# Minibinder design against a bacterial DUF1905 domain-containing protein

Target sequence: MSYRFSAKIWQYKTAGGWYFVSVPERLSKEIRKCNKDLEQGWGRLKARVKTGSSEWDTAIWYDSKMVSYILPLNAPIRRKENLITGMRIVVEVRV

Starting binder, 72 residues: QILAAFQQVDMNDESDLKIARAGLTDQLEDLLEAAKEEPLSPEEEAEIAELRKYIAELIKALEELEKKKAQQ

The predicted pose of the binder on its target:
Amino acid sequence: MSYRFSAKIWQYKTAGGWYFVSVPERLSKEIRKCNKDLEQGWGRLKARVKTGSSEWDTAIWYDSKMVSYILPLNAPIRRKENLITGMRIVVEVRV
Amino acid sequence: QILAAFQQVDMNDESDLKIARAGLTDQLEDLLEAAKEEPLSPEEEAEIAELRKYIAELIKALEELEKKKAQQ
């Protein structure tokens, strides 16, 4: 199942924090409802992700407080796609 | 560095722990994927060990929070 959305890049805390986008709440509920049987421990769901010219395997992680999946953006992808905090990107997630 | 980000994690905040775990796990998996193509340097091997250590600490903290909820 493939899901497409736009989200802003945010960084966890400061100084060396990790970078993420959040899947919009409405879409996160749909993803979880449709794929809960595939969910691993702690809300982890394996996914193939595409943004810009990059496509890679990773995971999205459900956080019940945010009512959203969060998607990590690793350093190689950020360098290749020139991604920085506050930038809004279009992301496609295949579960 | 990994230590600087880890030191900012609130070990009593479930969301904070989950975010940190997602970040550290993603870093670890990137290194393990790279290792399939080339032998890792001693520095990279030390980084893997450090990531595994911090991830284990986060998992333990999450399990302790779950125990506290179950006692209520």

The target site was rich in aromatics (Trp10, Tyr12, Trp18, Phe20, Trp42 and Trp61), with charged residues including Lys13, Arg44, Asp63 and Lys65. The binder met it mainly through helix 2, supported by helices 1 and 3 and a loop. All structures and binding effects here are model predictions, and experiments might show otherwise.

## 1. R21L+T25V

The mutations R21L+T25V were predicted to far outperform the starting binder and gave the first working design. In helix 2, Leu21 kept arginine's packing against target Trp42 and Trp61, and Val25 kept threonine's against Trp61. Nonpolar side chains probably suited these rings because they bury no charge or hydroxyl, though neither mutation was tried alone.

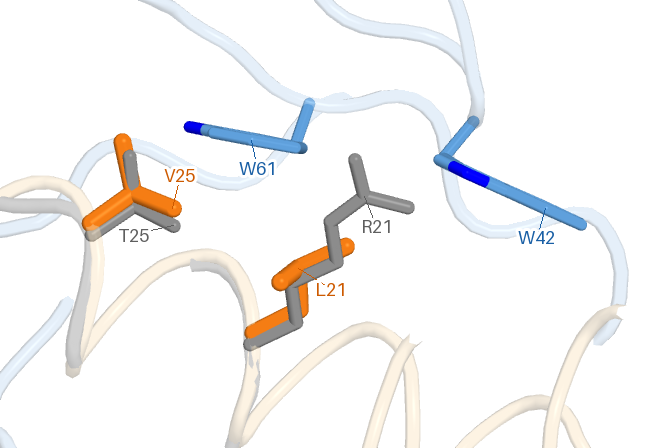
R21L+T25V beside target Trp42 and Trp61, with old side chains gray, new ones orange and target residues blue. The close-ups each come from a single predicted structure, whose polar contacts are dashed; the discussion ignores those that don't recur across predictions.

## 2. D13H+I19K

Adding D13H+I19K was expected to weaken binding, so the working design stood. In the binder loop, His13 replaced a salt bridge to target Lys65 with a hydrogen bond. Lys19 retained isoleucine's contacts with target Trp10, Tyr12, Phe20 and Ile70 and paired with Asp63, but placing a charge in that hydrophobic pocket may have been costly.

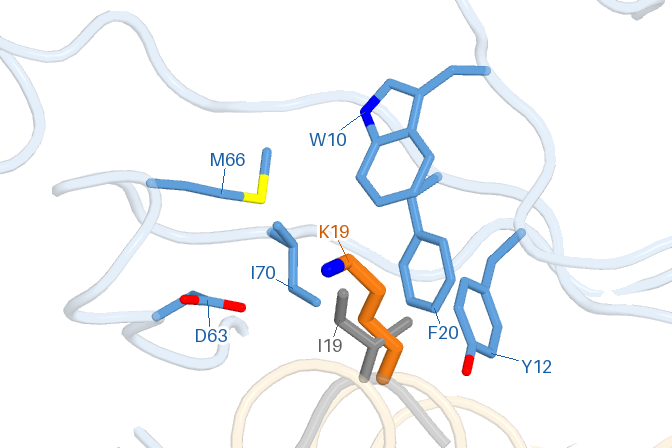
I19K among target Trp10, Tyr12, Phe20, Asp63 and Ile70.

## 3. L21R+Q27D

With L21R+Q27D, predicted affinity fell below the working design's. The restored Arg21 touched target Trp42 but not Trp61. Further along helix 2, Asp27 kept glutamine's hydrogen bond to target Trp18 without lying against the ring. Both mutations put charge beside tryptophans and reduced packing, a plausible cause.

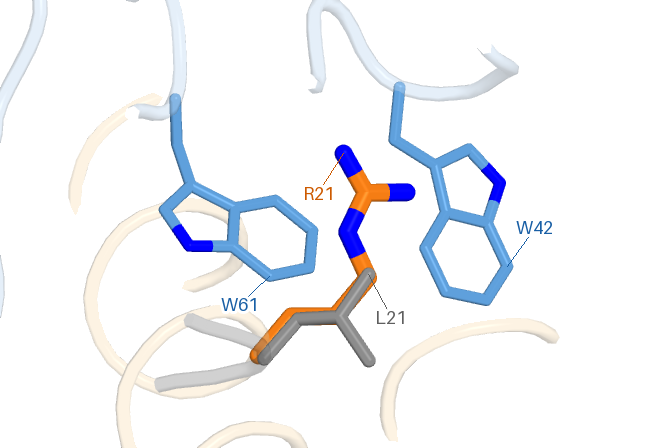
L21R beside target Trp42 and Trp61.

## 4. L24D+L62I

Candidate L24D+L62I fell far short of the working design in the predictions. Asp24 traded leucine's packing on target Trp18 for a hydrogen bond, and binder Gln27 lost its own bond to that ring. In helix 3, Ile62 still touched target Trp42, making the lost nonpolar cover on Trp18 the likelier explanation.

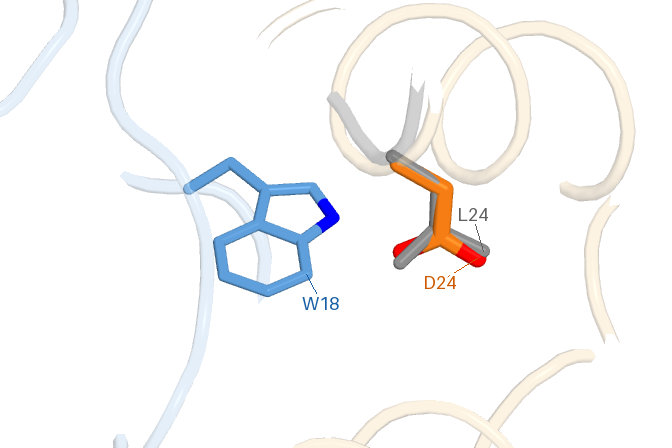
L24D beside target Trp18.

## 5. L21F+A22M

Introducing L21F+A22M was expected to make binding much weaker. Phe21 kept both of leucine's tryptophan contacts, while Met22 reached beyond alanine's partners, target Phe20 and Trp61, to Ile70 and Pro72. However, binder Val25 lost Trp61 and Asp26 lost its hydrogen bond to target Thr58, suggesting that the bulk disturbed how helix 2 sat.

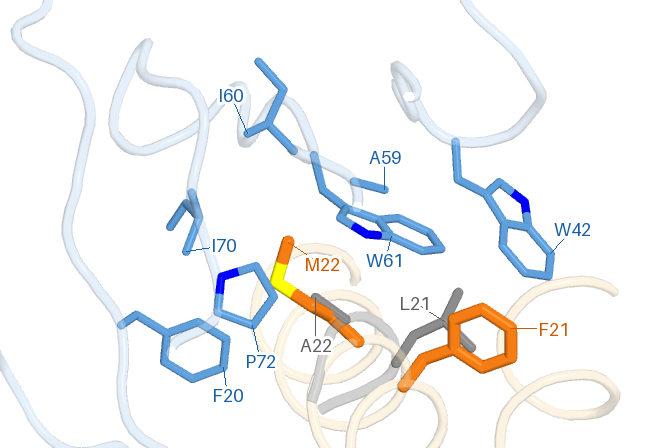
L21F+A22M among target Phe20, Trp42, Trp61, Ile70 and Pro72.

## 6. A20M+D26A

For A20M+D26A, computed affinity roughly matched the working design, which was retained. Met20 rested on target Tyr12, whereas alanine had touched Trp18. Ala26 stayed against target Pro72 but could not hydrogen-bond to Thr58. Either that bond mattered little or the two mutations offset each other.

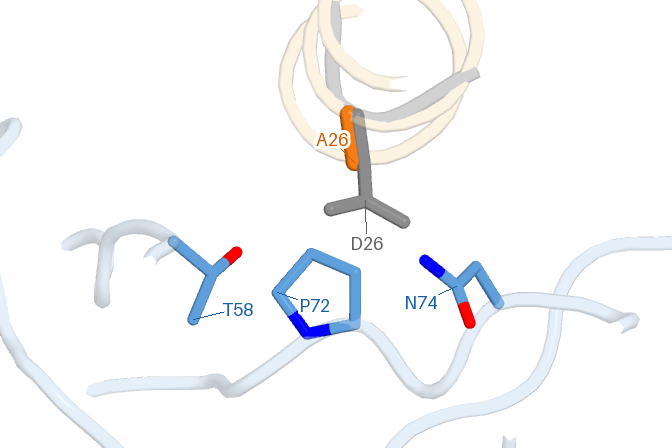
D26A near target Thr58, Pro72 and Asn74.

## 7. Q8Y+D16Y

The pair Q8Y+D16Y was predicted to underperform the working design by a wide margin. In helix 1, Gln8 had contacted target Lys13 and hydrogen-bonded to Thr14, but Tyr8 only grazed Tyr12. Binder Tyr16 still lay against target Tyr12, without aspartate's hydrogen bond to it or salt bridge to Lys13. This loop apparently needed polar partners more than extra rings.

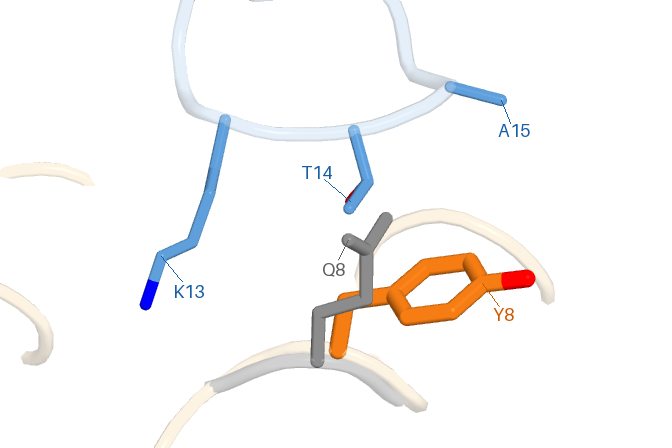
Q8Y near target Lys13, Thr14 and Ala15.

## 8. D10Y+A22L

Adding D10Y+A22L was expected to loosen binding considerably. In the binder loop, Asp10 had only brushed target Tyr12, and Tyr10 found no lasting partner. Leu22 added target Ile70 and Pro72 to alanine's contacts, while binder Ile19 lost Ile70. Crowding at position 22 was again a plausible cause.

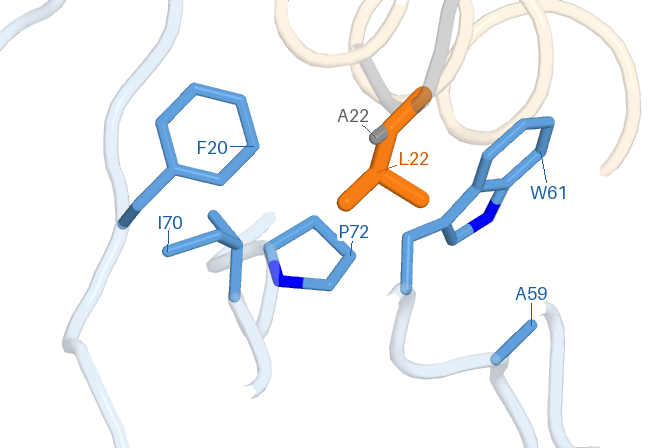
A22L among target Phe20, Trp61, Ile70 and Pro72.

## 9. S15H+A22V

Candidate S15H+A22V had lower predicted affinity than the working design. In helix 2, His15 preserved serine's contacts with target Asp63 and Lys65 and added Met66. Val22 reached target Ile70 and Pro72, but binder Ile19 lost Ile70 and Leu21 lost Trp61. Even valine may have been too large here.

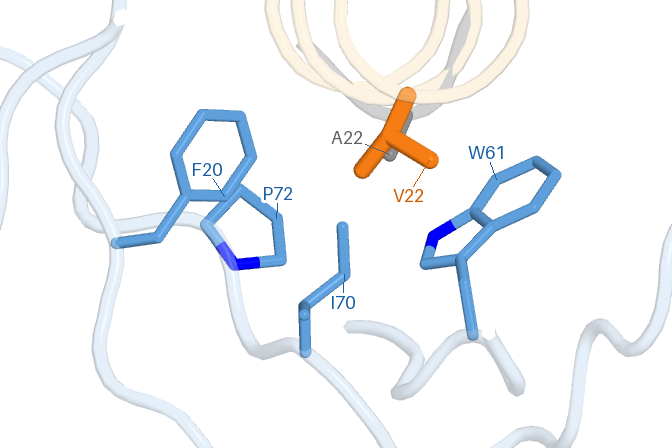
A22V among target Phe20, Trp61, Ile70 and Pro72.

## 10. D16N+L21I

In the predictions, D16N+L21I trailed the working design badly. Asn16 kept the hydrogen bond and packing with target Tyr12 but, being neutral, lost the Lys13 salt bridge. Ile21 touched target Trp61 alone, and binder Glu63 and Glu66 also lost Trp42. Either the missing charge or isoleucine's different branching could have been responsible.

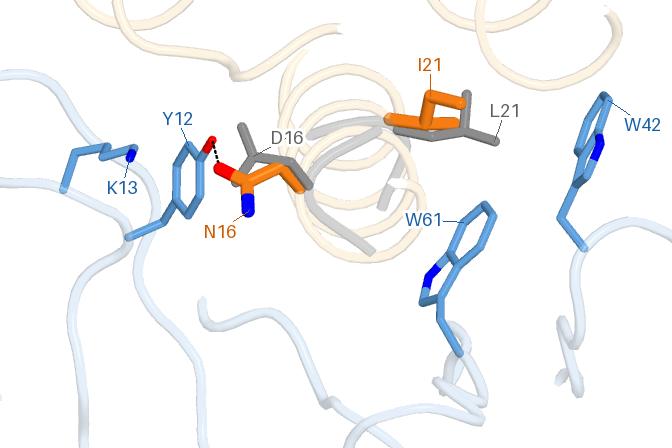
D16N+L21I with target Tyr12, Lys13, Trp42 and Trp61.

## 11. I19Y+L62S

Introducing I19Y+L62S was expected to weaken binding. Tyr19 kept isoleucine's pocket contacts and added a hydrogen bond to target Asp63, while the short Ser62 hardly reached Trp42, which leucine had covered. The new bond seemingly could not repay that loss or the extra bulk in the pocket.

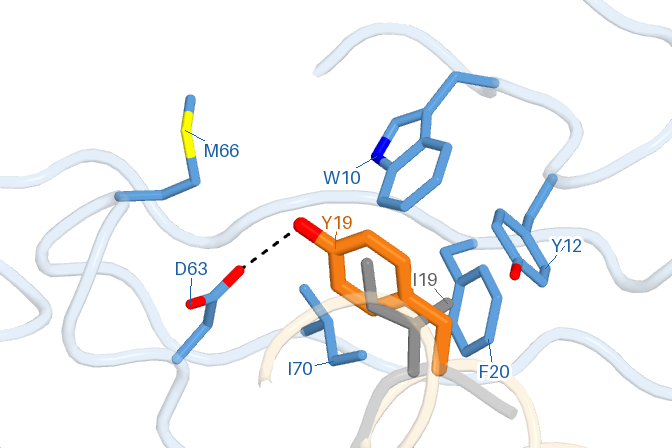
I19Y among target Trp10, Tyr12, Phe20, Asp63 and Ile70.

## 12. V9L+A20Y

With V9L+A20Y, computed affinity dropped far below the working design's. In the binder loop, Leu9 kept little of valine's contact with target Tyr12. Tyr20 spanned target Tyr12 and Trp18, but binder Ala5 and Gln27 stopped packing on Trp18. Since methionine had appeared tolerable at position 20, any problem there may have been the rigid ring rather than size alone.

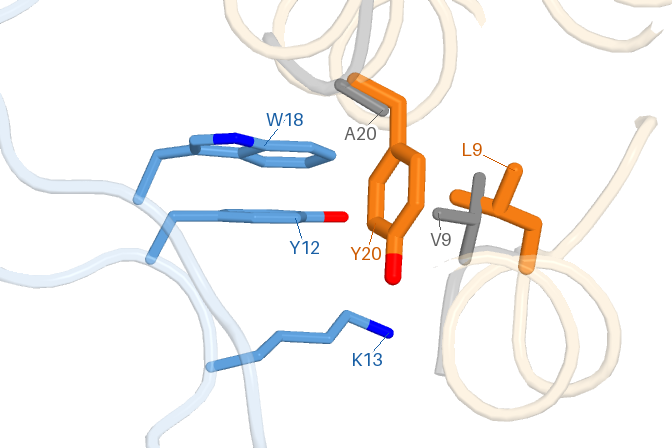
V9L+A20Y near target Tyr12, Lys13 and Trp18.

## 13. V9L+D16N

Candidate V9L+D16N was predicted to perform far worse than the working design. Leu9 lay against target Tyr12 as valine had, and Asn16 preserved aspartate's contacts with that ring. The only contact lost was the salt bridge to target Lys13, which pointed to the charge, although a cost from Leu9 could not be excluded.

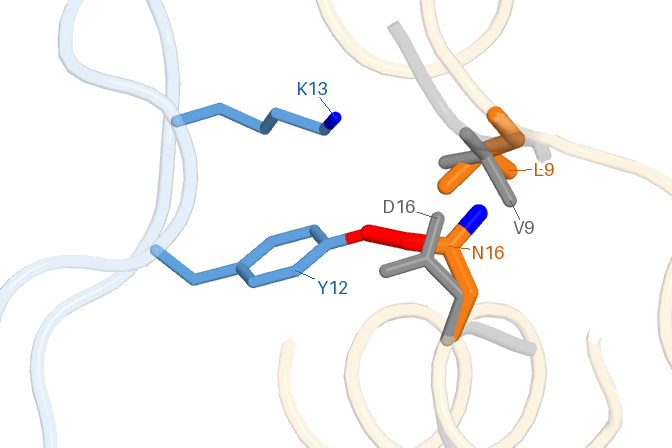
V9L+D16N beside target Tyr12 and Lys13.

## 14. V9K+G23A

Adding V9K+G23A was expected to make binding weaker. Lys9 gave up valine's contact with target Tyr12. In helix 2, Gly23 had only skimmed target Trp18 and Phe20, whereas Ala23 pressed on Trp18. Binder Ala22 lost Phe20 and Gln27 lost its Trp18 hydrogen bond, so the added methyl may have hindered close approach.

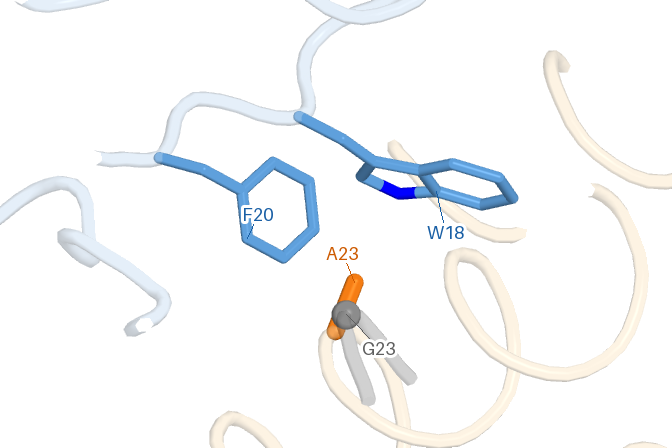
G23A beside target Trp18 and Phe20.

## 15. I19M+L21I

For I19M+L21I, predicted affinity decreased sharply. Met19 reproduced isoleucine's pocket contacts, so these revealed no fault in it. Ile21 again touched target Trp61 but missed Trp42, as did binder Glu66. Leucine's shape seemed better able to span the two rings.

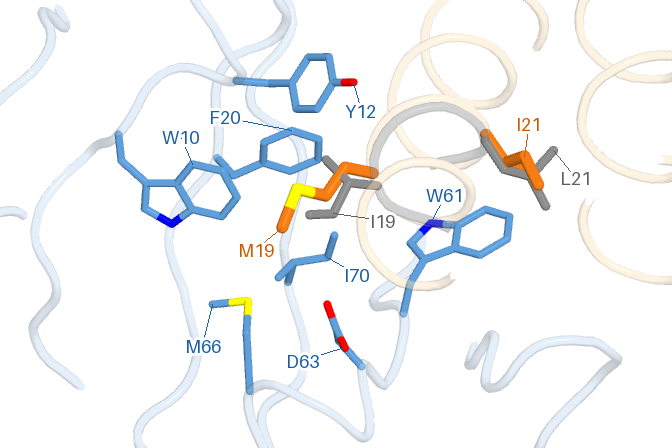
I19M+L21I with target Trp10, Tyr12, Phe20, Trp61 and Ile70.

## 16. A5Q+D30T

The mutations A5Q+D30T were predicted to outperform the working design and were carried forward. In helix 1, Gln5 kept alanine's contact with target Trp18 and added a hydrogen bond to the Gly16 backbone. In helix 2, Thr30 sat against target Asn74 and Pro76 as aspartate had, without the charge. Either the new bond or the neutral side chain could have helped.

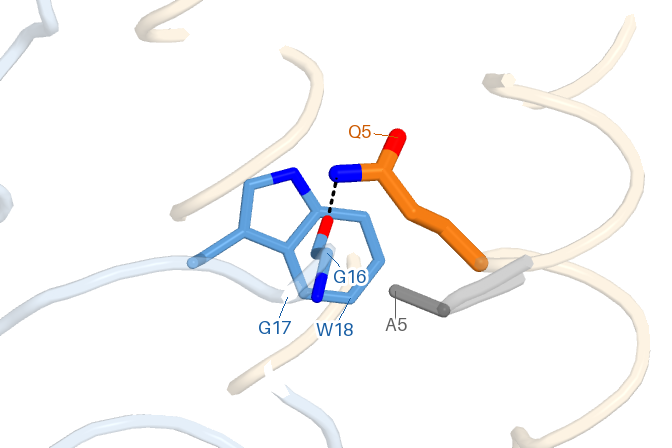
A5Q near target Gly16, Gly17 and Trp18.

## Final design and target preferences

The best design overall carried A5Q+R21L+T25V+D30T and was predicted to bind far better than the starting binder, with a confidently modelled interface.

Final sequence: QILAQFQQVDMNDESDLKIALAGLVDQLETLLEAAKEEPLSPEEEAEIAELRKYIAELIKALEELEKKKAQQ

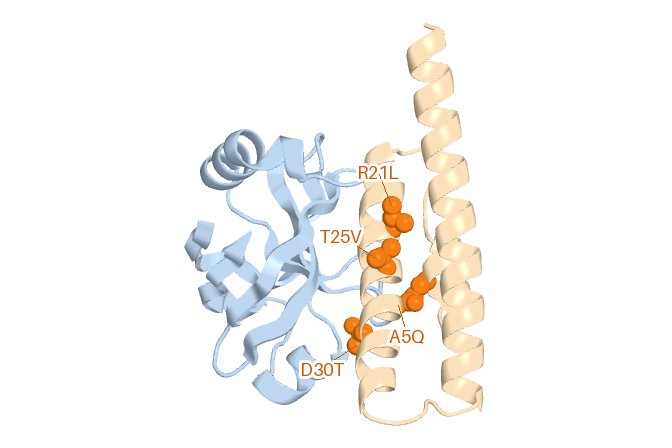
The final complex, with the target pale blue, the binder pale orange and side chains that differ from the start as orange spheres.

Because mutations came in pairs, preferences at single positions remained inferences. The predictions favored nonpolar side chains of fitting shape on the target's aromatics: binder Leu21 across Trp42 and Trp61, Val25 on Trp61, Leu24 on Trp18, Leu62 on Trp42, and Ile19 in the pocket of Trp10, Tyr12, Phe20 and Ile70. Binder positions 22 and 23 appeared best left as alanine and glycine.

Around this core, the predictions favored binder Asp16 paired with target Lys13, Gln8 and Gln5 hydrogen-bonded to the same loop, and neutral Thr30 by Asn74 and Pro76. They disfavored charge at binder positions 19, 21 and 24, isoleucine at 21, added bulk at 22, replacement of Val9, and loss of the negative charge at 16.